# Substitutions in a nanobody against a DUF721 domain-containing protein

The target was a DUF721 domain-containing protein from the Parcubacteria group.

Target sequence: MLRHLGEDIKNKSYAHRASELVYSDTKLLLKVRGFLKKRRHPASDSVKSALRSGNTATIHLTSRAAASELNILRSGILKALEGMGVTTLRFTA

Starting nanobody, numbered sequentially along the chain: QVQLVETGGGLVQPGGSLRLSCTASGFTISNDEVTWYRQAPGKQRELVAVIEPSGDDTNYTDSVRGRFTISRDNTKNMVYLQMNSLKPEDTAVYYCNVARADSWGQGTQVTVSS

A model of the two together, with the target as the first chain:
Amino acid sequence: MLRHLGEDIKNKSYAHRASELVYSDTKLLLKVRGFLKKRRHPASDSVKSALRSGNTATIHLTSRAAASELNILRSGILKALEGMGVTTLRFTA
Amino acid sequence: QVQLVETGGGLVQPGGSLRLSCTASGFTISNDEVTWYRQAPGKQRELVAVIEPSGDDTNYTDSVRGRFTISRDNTKNMVYLQMNSLKPEDTAVYYCNVARADSWGQGTQVTVSS
Repeated sequence: MLRHLGEDIKNKSYAHRASELVYSDTKLLLKVRGFLKKRRHPASDSVKSALRSGNTATIHLTSRAAASELNILRSGILKALEGMGVTTLRFTA
Repeated sequence: QVQLVETGGGLVQPGGSLRLSCTASGFTISNDEVTWYRQAPGKQRELVAVIEPSGDDTNYTDSVRGRFTISRDNTKNMVYLQMNSLKPEDTAVYYCNVARADSWGQGTQVTVSS
């Protein structure tokens, strides 16, 4: 009961304030890993975490080479995240 | 049976050019994101270039930008990688790839040596 109320309040107030908060986004992480696995991309195991702040997603990789490769694939990754409110992707190591 | 076949590799001198071809069978490649990868001996397979399905936007890894051009010919159901100003570090087996393919193809060997 308390949990459901908290989630409702969070969802409604979070839409505007999300740009000021950074949080881990497991659904986003799984979608990025899935995008890479479906393409047999070597960096699929190199995706460590996905952080969300507003419309920005920051994807952390185990190496700069992996981050550079994912940046090259940016357009395809953004399309795979369609409907999740992500307009900006950042790739860091 | 979705398969890609790479052709056009060979032995060239530094500064030379080659054009690789990626032929699709079992599907129409025009609607797919197509990537080229390469794998040198003892190294992991690495991304080289990508061409997007709509608008045919392209992108490249920094080491080949300005030297390689990925392109698509929908009338022939093919994707190409034009490689100019080849360097010894471009020596690798080159593979094309789409998400719907079942596995990697055999690739095509490119050897740049004086």

All structures and binding effects described here were computed, not measured, and may be mistaken.

## 1. Variant p.Val50Leu, p.Asp102Glu, p.Ser103Tyr

The first variant combined p.Val50Leu in CDR2 with p.Asp102Glu and p.Ser103Tyr in CDR3. It greatly underperformed the starting design in silico. Originally, the nanobody's Val50 lay against target Leu73, a pairing of nonpolar side chains, while its Asp102 and Ser103 only grazed target Arg40. The variant could not be placed reliably on the target, so its contacts were unknown.

Every substitution added bulk and might have crowded the interface, but none could be blamed individually. The starting design remained the parent, meaning the best design so far and the basis of the next variant.

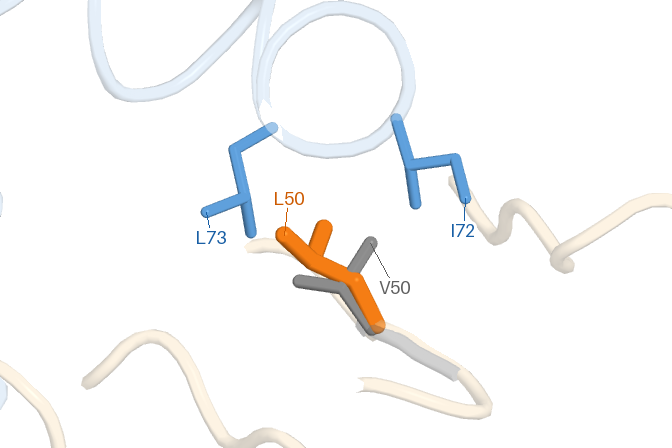
The p.Val50Leu substitution overlaid on the parent's pose near target Ile72 and Leu73, with the old side chain gray, the new one orange and target residues blue. The close-ups each come from a single predicted structure, whose polar contacts are dashed; the text goes by what most predictions agree on, which may be fewer bonds.

## 2. Variant p.Thr35Tyr, p.Asn97Ser, p.Ser103Gly

With p.Thr35Tyr in CDR1 and p.Asn97Ser and p.Ser103Gly in CDR3, predicted affinity was much lower. In the parent, the side-chain amide of Asn97 was well placed to engage the target, and the residue hydrogen-bonded to target Arg40 and the backbone of target Arg39. The nanobody's Thr35 and Ser103 made only marginal contact with target Leu73 and Arg40, respectively.

No dependable complex emerged for the variant. Serine may have been too short to replace asparagine, although a bulky tyrosine or a flexible glycine could also have contributed. The parent was kept.

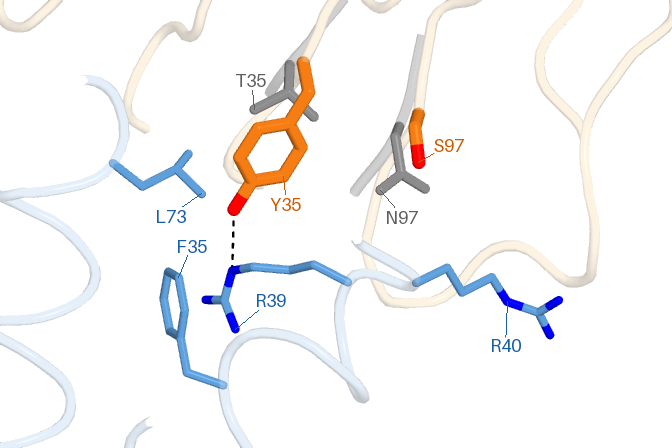
The p.Thr35Tyr and p.Asn97Ser substitutions with target Phe35, Arg39, Arg40 and Leu73.

## 3. Variant p.Glu33Gln

The CDR1 substitution p.Glu33Gln outperformed the parent in silico. The nanobody's Glu33 had formed a salt bridge with Arg39, in a target helix, and Gln33 hydrogen-bonded to the same arginine.

Glutamine preserves the length and polarity of glutamate while removing its charge. In this background, a neutral partner evidently served Arg39 well enough, though the contacts alone did not explain the improvement. The Gln33 variant became the parent.

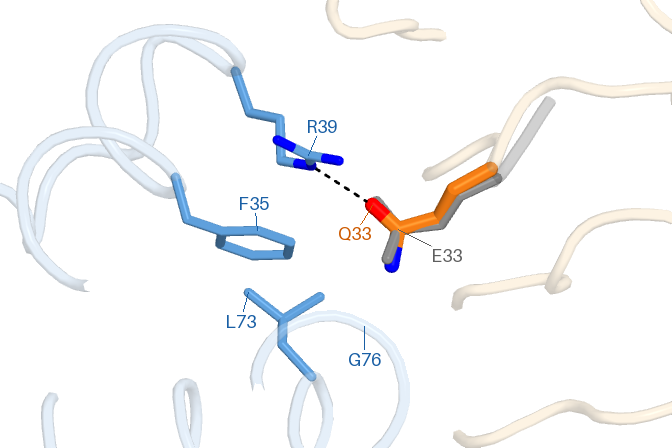
The p.Glu33Gln substitution among target Phe35, Arg39, Leu73 and Gly76.

## 4. Variant p.Ala99Asn, p.Ala101Leu, p.Asp102Asn

Three CDR3 substitutions, p.Ala99Asn, p.Ala101Leu and p.Asp102Asn, together lowered predicted affinity sharply. The parent's Ala99 had nestled against target Lys38 and Arg39, its Ala101 backbone had hydrogen-bonded to target Arg40, and its Asp102 had brushed that arginine.

The variant's position on the target was uncertain. Lysine and arginine have nonpolar stems that suit a small methyl group, so asparagine at 99 may have fitted poorly. Its effect could not be separated from those of the larger residue at 101 and the lost charge at 102. None of the three was retained.

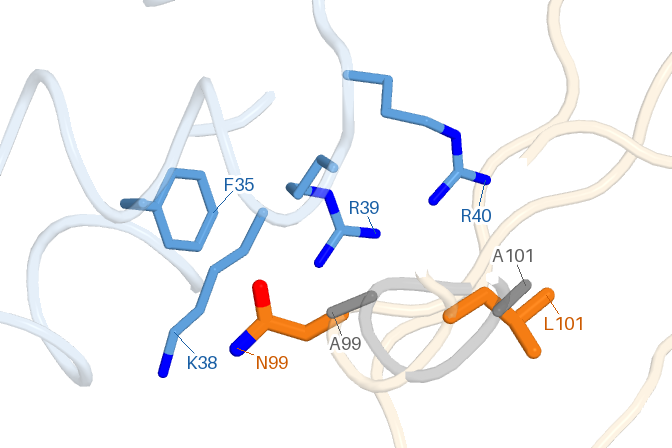
The p.Ala99Asn and p.Ala101Leu substitutions with target Phe35, Lys38, Arg39 and Arg40.

## 5. Variant p.Ala101Val

Introduced alone into the Gln33 parent, p.Ala101Val in CDR3 underperformed by a wide margin in silico. The nanobody's Ala101 had bonded to target Arg40 through its backbone, and no trustworthy arrangement was obtained with valine.

Valine has the same backbone hydrogen-bonding groups as alanine, so the original contact offered no direct explanation. The result described this substitution in this particular parent, which stayed unchanged.

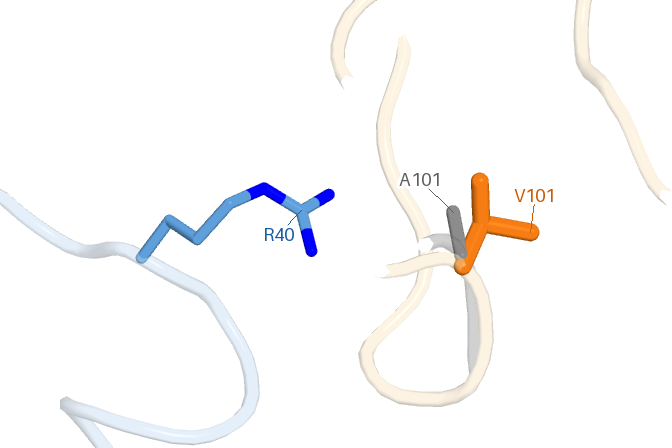
The p.Ala101Val substitution overlaid on the parent's pose beside target Arg40.

## 6. Variant p.Glu52Gln

Predicted affinity was far lower when p.Glu52Gln was made in CDR2 of the same parent. The nanobody's Glu52 had rested against Ser75 on a target helix, whereas the variant had no well-defined binding pose.

A nearly identical shape should have allowed similar packing, so that contact did not account for the decline. The variant lacked a negative charge at both 33 and 52, which might have mattered against a target surface rich in arginine and lysine. It was set aside.

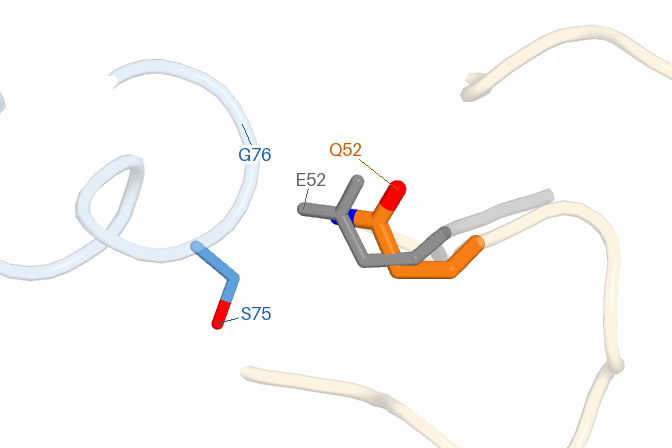
The p.Glu52Gln substitution overlaid on the parent's pose near target Ser75 and Gly76.

## 7. Variant p.Gln33Glu, p.Glu52Gln, p.Arg100Lys

This variant carried p.Gln33Glu in CDR1, p.Glu52Gln in CDR2 and p.Arg100Lys in CDR3, and its predicted affinity was higher than the parent's. At nanobody position 33, the hydrogen bond to target Arg39 reverted to a salt bridge. Gln52 preserved the packing against target Ser75 and added a hydrogen bond to target Lys79, whose amino group is a natural donor for an amide oxygen. Neither arginine nor lysine at nanobody position 100 contacted the target consistently.

The substitution at 52 that had fared badly in variant 6 was thus part of an improvement here. Restoring the charge at 33 may have anchored the nanobody, but a contribution from Lys100 could not be excluded. All three substitutions were carried into the new parent.

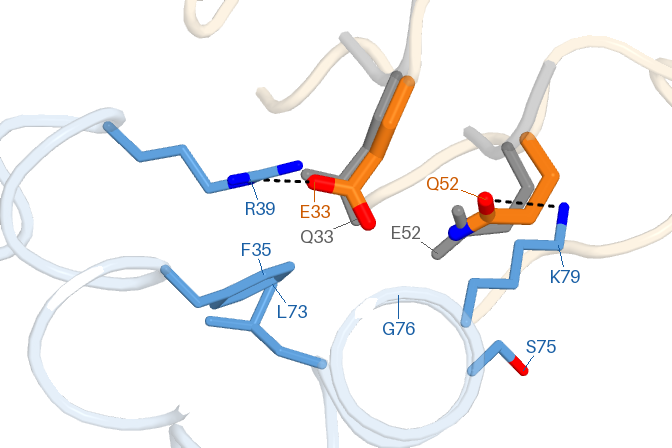
The p.Gln33Glu and p.Glu52Gln substitutions with target residues including Arg39, Ser75 and Lys79.

## 8. Variant p.Ile29Phe

The CDR1 substitution p.Ile29Phe left predicted affinity essentially unchanged. Neither isoleucine nor phenylalanine at this nanobody position made persistent contact with the target. The larger hydrophobic side chain presumably had nothing on the target to engage, and Ile29 was kept.

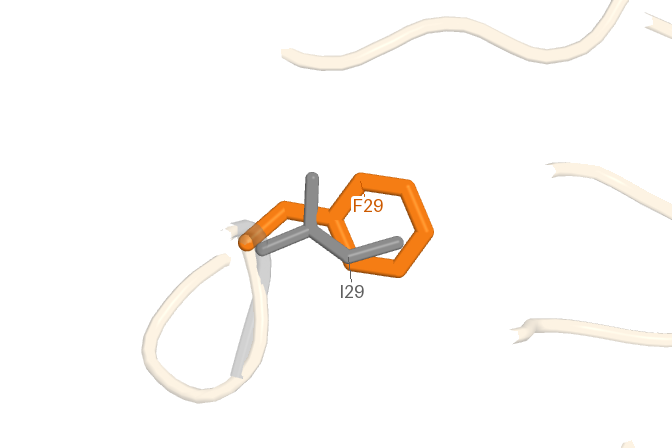
The p.Ile29Phe substitution, with no target residue near enough to be drawn.

## 9. Variant p.Gln52Tyr, p.Asn59Tyr, p.Val98Gln

Combining p.Gln52Tyr and p.Asn59Tyr in CDR2 with p.Val98Gln in CDR3 gave a variant that markedly underperformed in silico. In the parent, Gln52 engaged target Ser75 and Lys79, while Asn59 lay against target Ile72 and hydrogen-bonded to its backbone. The nanobody's Val98 backbone bonded to target Arg40.

The variant could not be docked with confidence. Aromatic rings may have been unable to reproduce the close polar contacts of the amides along the helix, although the change at 98 was not tested separately. The parent was retained.

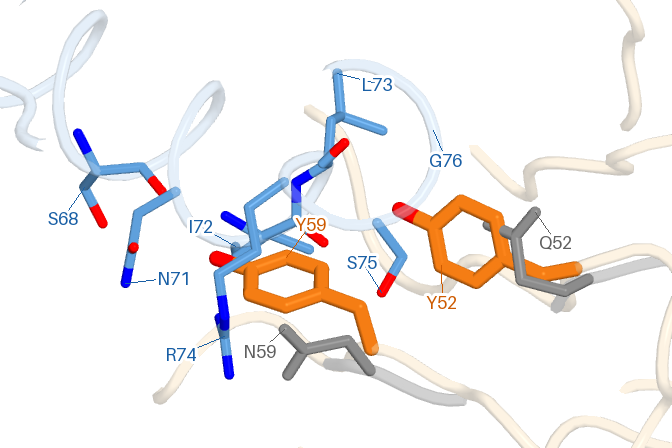
The p.Asn59Tyr and p.Gln52Tyr substitutions overlaid on the parent's pose along target residues including Asn71, Ile72, Arg74 and Ser75.

## 10. Variant p.Ala101Val

In the parent carrying Glu33, Gln52 and Lys100, p.Ala101Val performed about as well as alanine in silico. The nanobody's Val101 kept the backbone hydrogen bond to target Arg40. Nearby in CDR3, the backbone of Ser103 gained a bond to Arg40 as that of Val98 lost one, and Ala99 no longer touched target Lys38.

These changes appeared to offset one another. The contrast with variant 5 suggested that tolerance of valine depended on the rest of the nanobody. With no gain, Ala101 stayed.

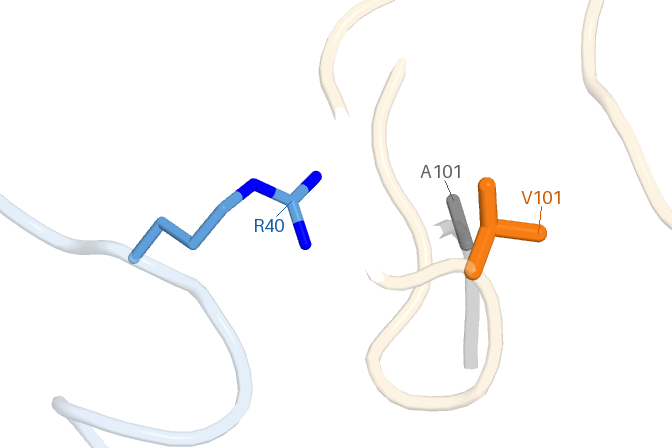
The p.Ala101Val substitution next to target Arg40.

## 11. Variant p.Asn59Val

A large drop in predicted affinity followed p.Asn59Val in CDR2. The nanobody's Asn59 had both packed against target Ile72 and hydrogen-bonded to its backbone, and the variant yielded no credible complex.

Valine might seem a good neighbor for isoleucine, but its side chain cannot form hydrogen bonds. Together with the tyrosine in variant 9, this suggested that the site favored a compact polar group able to reach the target backbone. Asn59 was kept.

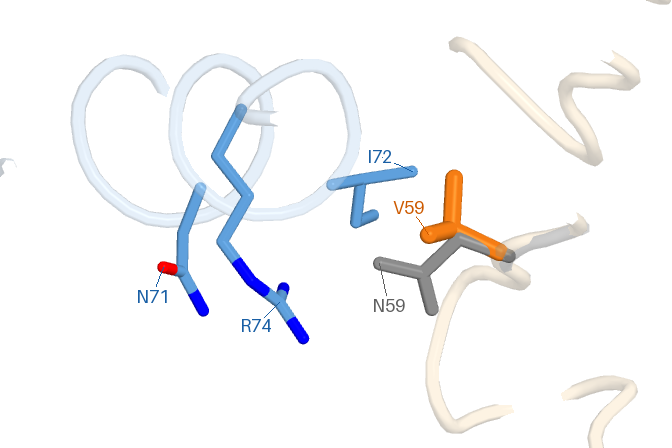
The p.Asn59Val substitution overlaid on the parent's pose near target Asn71, Ile72 and Arg74.

## 12. Variant p.Ala101Asp

The p.Ala101Asp variant, altered in CDR3, strongly underperformed the parent in silico. Unlike Ala101, whose backbone bonded to target Arg40, Asp101 made no lasting contact with the target. The neighboring Asp102 formed a salt bridge with Arg40, but the nanobody lost the hydrogen bonds from Asn97 to target Arg39 and Arg40 and from Val98 to Arg40.

An acidic residue near an arginine might have been expected to help. Instead, the loop appeared to engage the target differently, and the new salt bridge did not compensate for the lost network. The substitution was discarded.

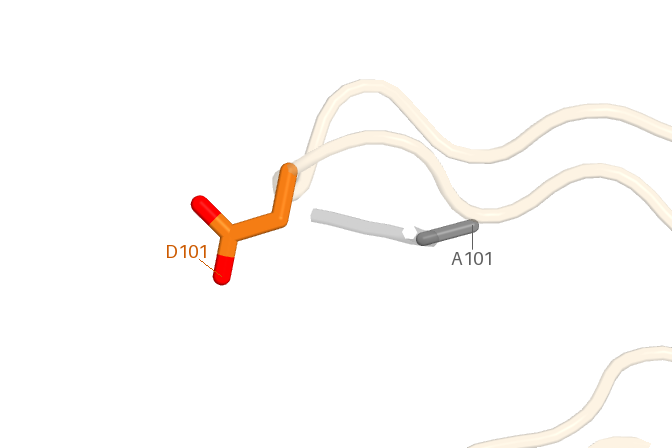
The p.Ala101Asp substitution, with the parent overlaid on the variant's pose and no target residue close enough to be drawn.

## 13. Variant p.Glu33Pro, p.Val98Gly, p.Ala99Gly

For p.Glu33Pro in CDR1 together with p.Val98Gly and p.Ala99Gly in CDR3, predicted affinity was far below the parent's. The original nanobody residues had supplied the salt bridge to target Arg39, a backbone hydrogen bond to target Arg40, and packing against target Lys38 and Arg39, respectively.

How the variant would sit on the target remained unresolved. Proline cannot form a salt bridge, and adjacent glycines remove packing surface and tend to loosen a loop. Any of these effects could have contributed, and the parent stood.

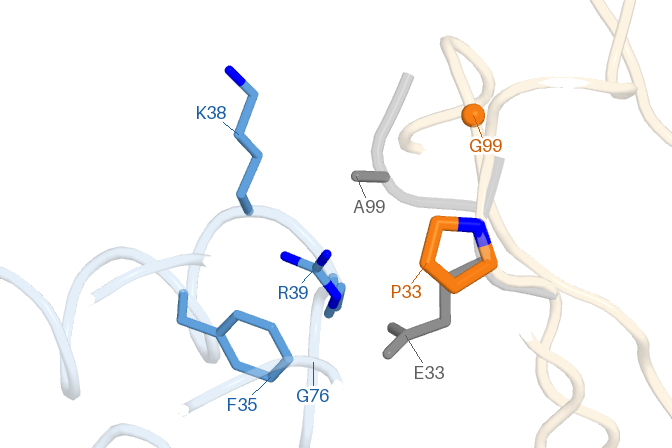
The p.Glu33Pro and p.Ala99Gly substitutions overlaid on the parent's pose near target Phe35, Lys38, Arg39 and Gly76.

## 14. Variant p.Asn97Pro

With p.Asn97Pro in CDR3, the nanobody underperformed its parent in silico. Asn97 had hydrogen-bonded to target Arg40 and the backbone of target Arg39, whereas Pro97 had no stable target contact. The backbone bonds from the nanobody's Val98 and Ala101 to Arg40 also disappeared, although the Asp102 backbone gained one.

Proline lacks a polar side chain and restricts the backbone. It probably removed the direct interactions and also disturbed the presentation of the residues that followed. Asn97 was retained.

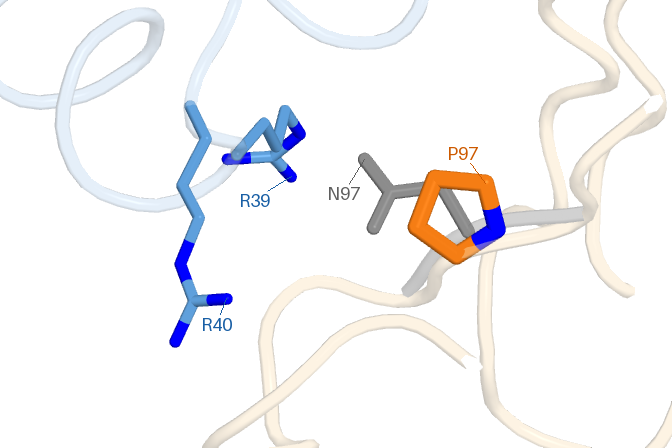
The p.Asn97Pro substitution with target Arg39 and Arg40.

## 15. Variant p.Ile29Leu, p.Ser54Asp, p.Ala101Val

Predicted affinity changed little with p.Ile29Leu in CDR1, p.Ser54Asp in CDR2 and p.Ala101Val in CDR3. Nanobody positions 29 and 54 had no sustained target contact before or after substitution. Val101 maintained the backbone hydrogen bond to target Arg40, and the nanobody's Ser103 again replaced Val98 as a backbone partner of that arginine.

The resemblance to variant 10 suggested that the two peripheral substitutions had little effect. The parent was not replaced.

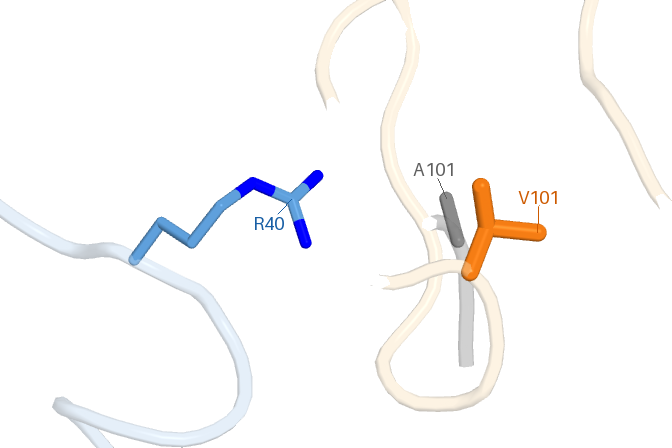
The p.Ala101Val substitution in this variant, shown with target Arg40.

## 16. Variant p.Ser103Tyr

On its own, p.Ser103Tyr in CDR3 lowered predicted affinity severely. The nanobody's Ser103 had scarcely reached target Arg40, and Tyr103 made no consistent target contact. As in variant 12, Asp102 gained a salt bridge to Arg40, while Asn97 lost its hydrogen bonds to target Arg39 and Arg40 and Val98 lost its backbone bond to Arg40.

A residue with little direct contact could therefore still matter, perhaps through its influence on loop shape. The same substitution may have contributed to the outcome of variant 1, although that parent differed. Ser103 was kept.

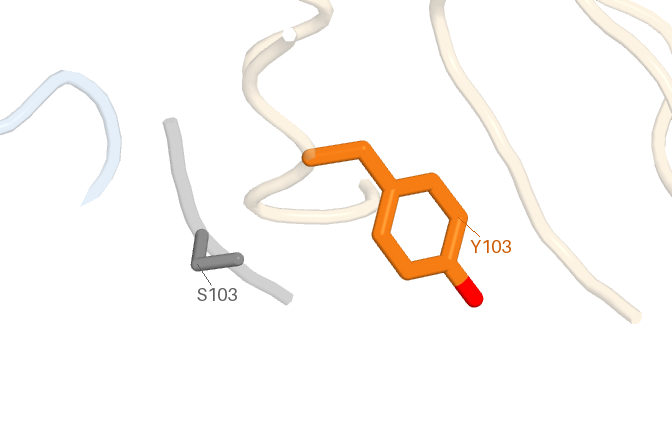
The p.Ser103Tyr substitution, with the parent overlaid on the variant's pose and no target residue within drawing range.

## 17. Variant p.Glu33Phe

The CDR1 substitution p.Glu33Phe underperformed heavily in silico. It removed the nanobody's salt bridge to target Arg39, and no reliable pose was found for the variant.

Aromatic rings can stack against arginine, but nothing indicated that phenylalanine did so here. Since glutamate and glutamine had each supported a modelled complex, the position seemed to favor a flexible side chain that could accept a hydrogen bond. The parent was unchanged.

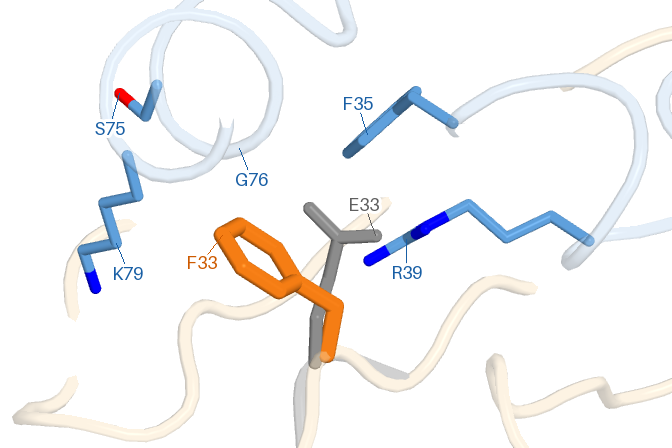
The p.Glu33Phe substitution overlaid on the parent's pose near target residues including Phe35, Arg39 and Lys79.

## The resulting design

Variant 7 was the best design overall, with a confidently modelled interface and much higher predicted affinity than the starting nanobody. Because position 33 had returned to glutamate, it differed from the start only by p.Glu52Gln and p.Arg100Lys.

Final nanobody sequence: QVQLVETGGGLVQPGGSLRLSCTASGFTISNDEVTWYRQAPGKQRELVAVIQPSGDDTNYTDSVRGRFTISRDNTKNMVYLQMNSLKPEDTAVYYCNVAKADSWGQGTQVTVSS

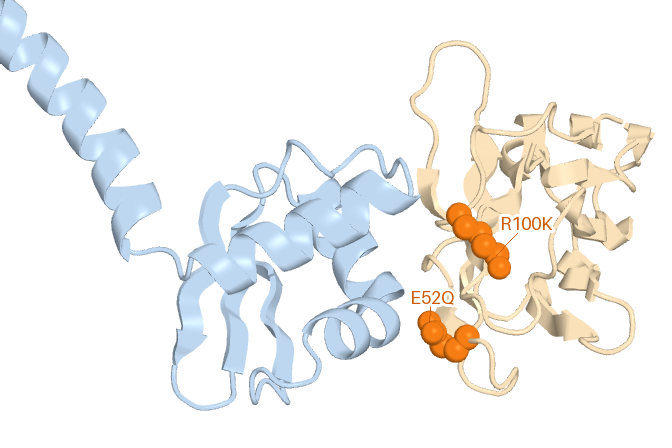
The whole final complex, with the target pale blue, the nanobody pale orange and the side chains that differ from the start as orange spheres.

## What the predictions favored for this target

One half of the interface centered on target Lys38 to His41, where a helix gave way to a loop. The predictions favored a long, polar partner for Arg39 at nanobody position 33, with glutamate in the best design. They also favored asparagine at 97 and a CDR3 whose backbone could hydrogen-bond to Arg40, as it did at Val98 and Ala101. The small Ala99 fitted against target Lys38 and Arg39.

The other half followed the target helix from Glu69 to Lys79. Here the favored design placed the nanobody's nonpolar Leu47 and Val50 against target Ile72 and Leu73, and the compact amide of Asn59 against the Ile72 backbone. Its Gln52 reached target Lys79, and its Asp57 hydrogen-bonded to target Ser75. Framework Tyr37 and Trp104 supplied aromatic packing against target His41 and Arg40, although neither they nor Leu47 and Asp57 were varied.

The predictions disfavored phenylalanine at nanobody position 33, valine at 59, proline at 97, aspartate at 101 and tyrosine at 103. Trading the Asn97 hydrogen bonds for a salt bridge to target Arg40 accompanied much lower predicted affinity, and changes at 29 and 54 offered no evident gain. Gln52 was favored alongside Glu33 and Lys100 but not alongside Gln33 and Arg100, so those residues were best carried forward as a set.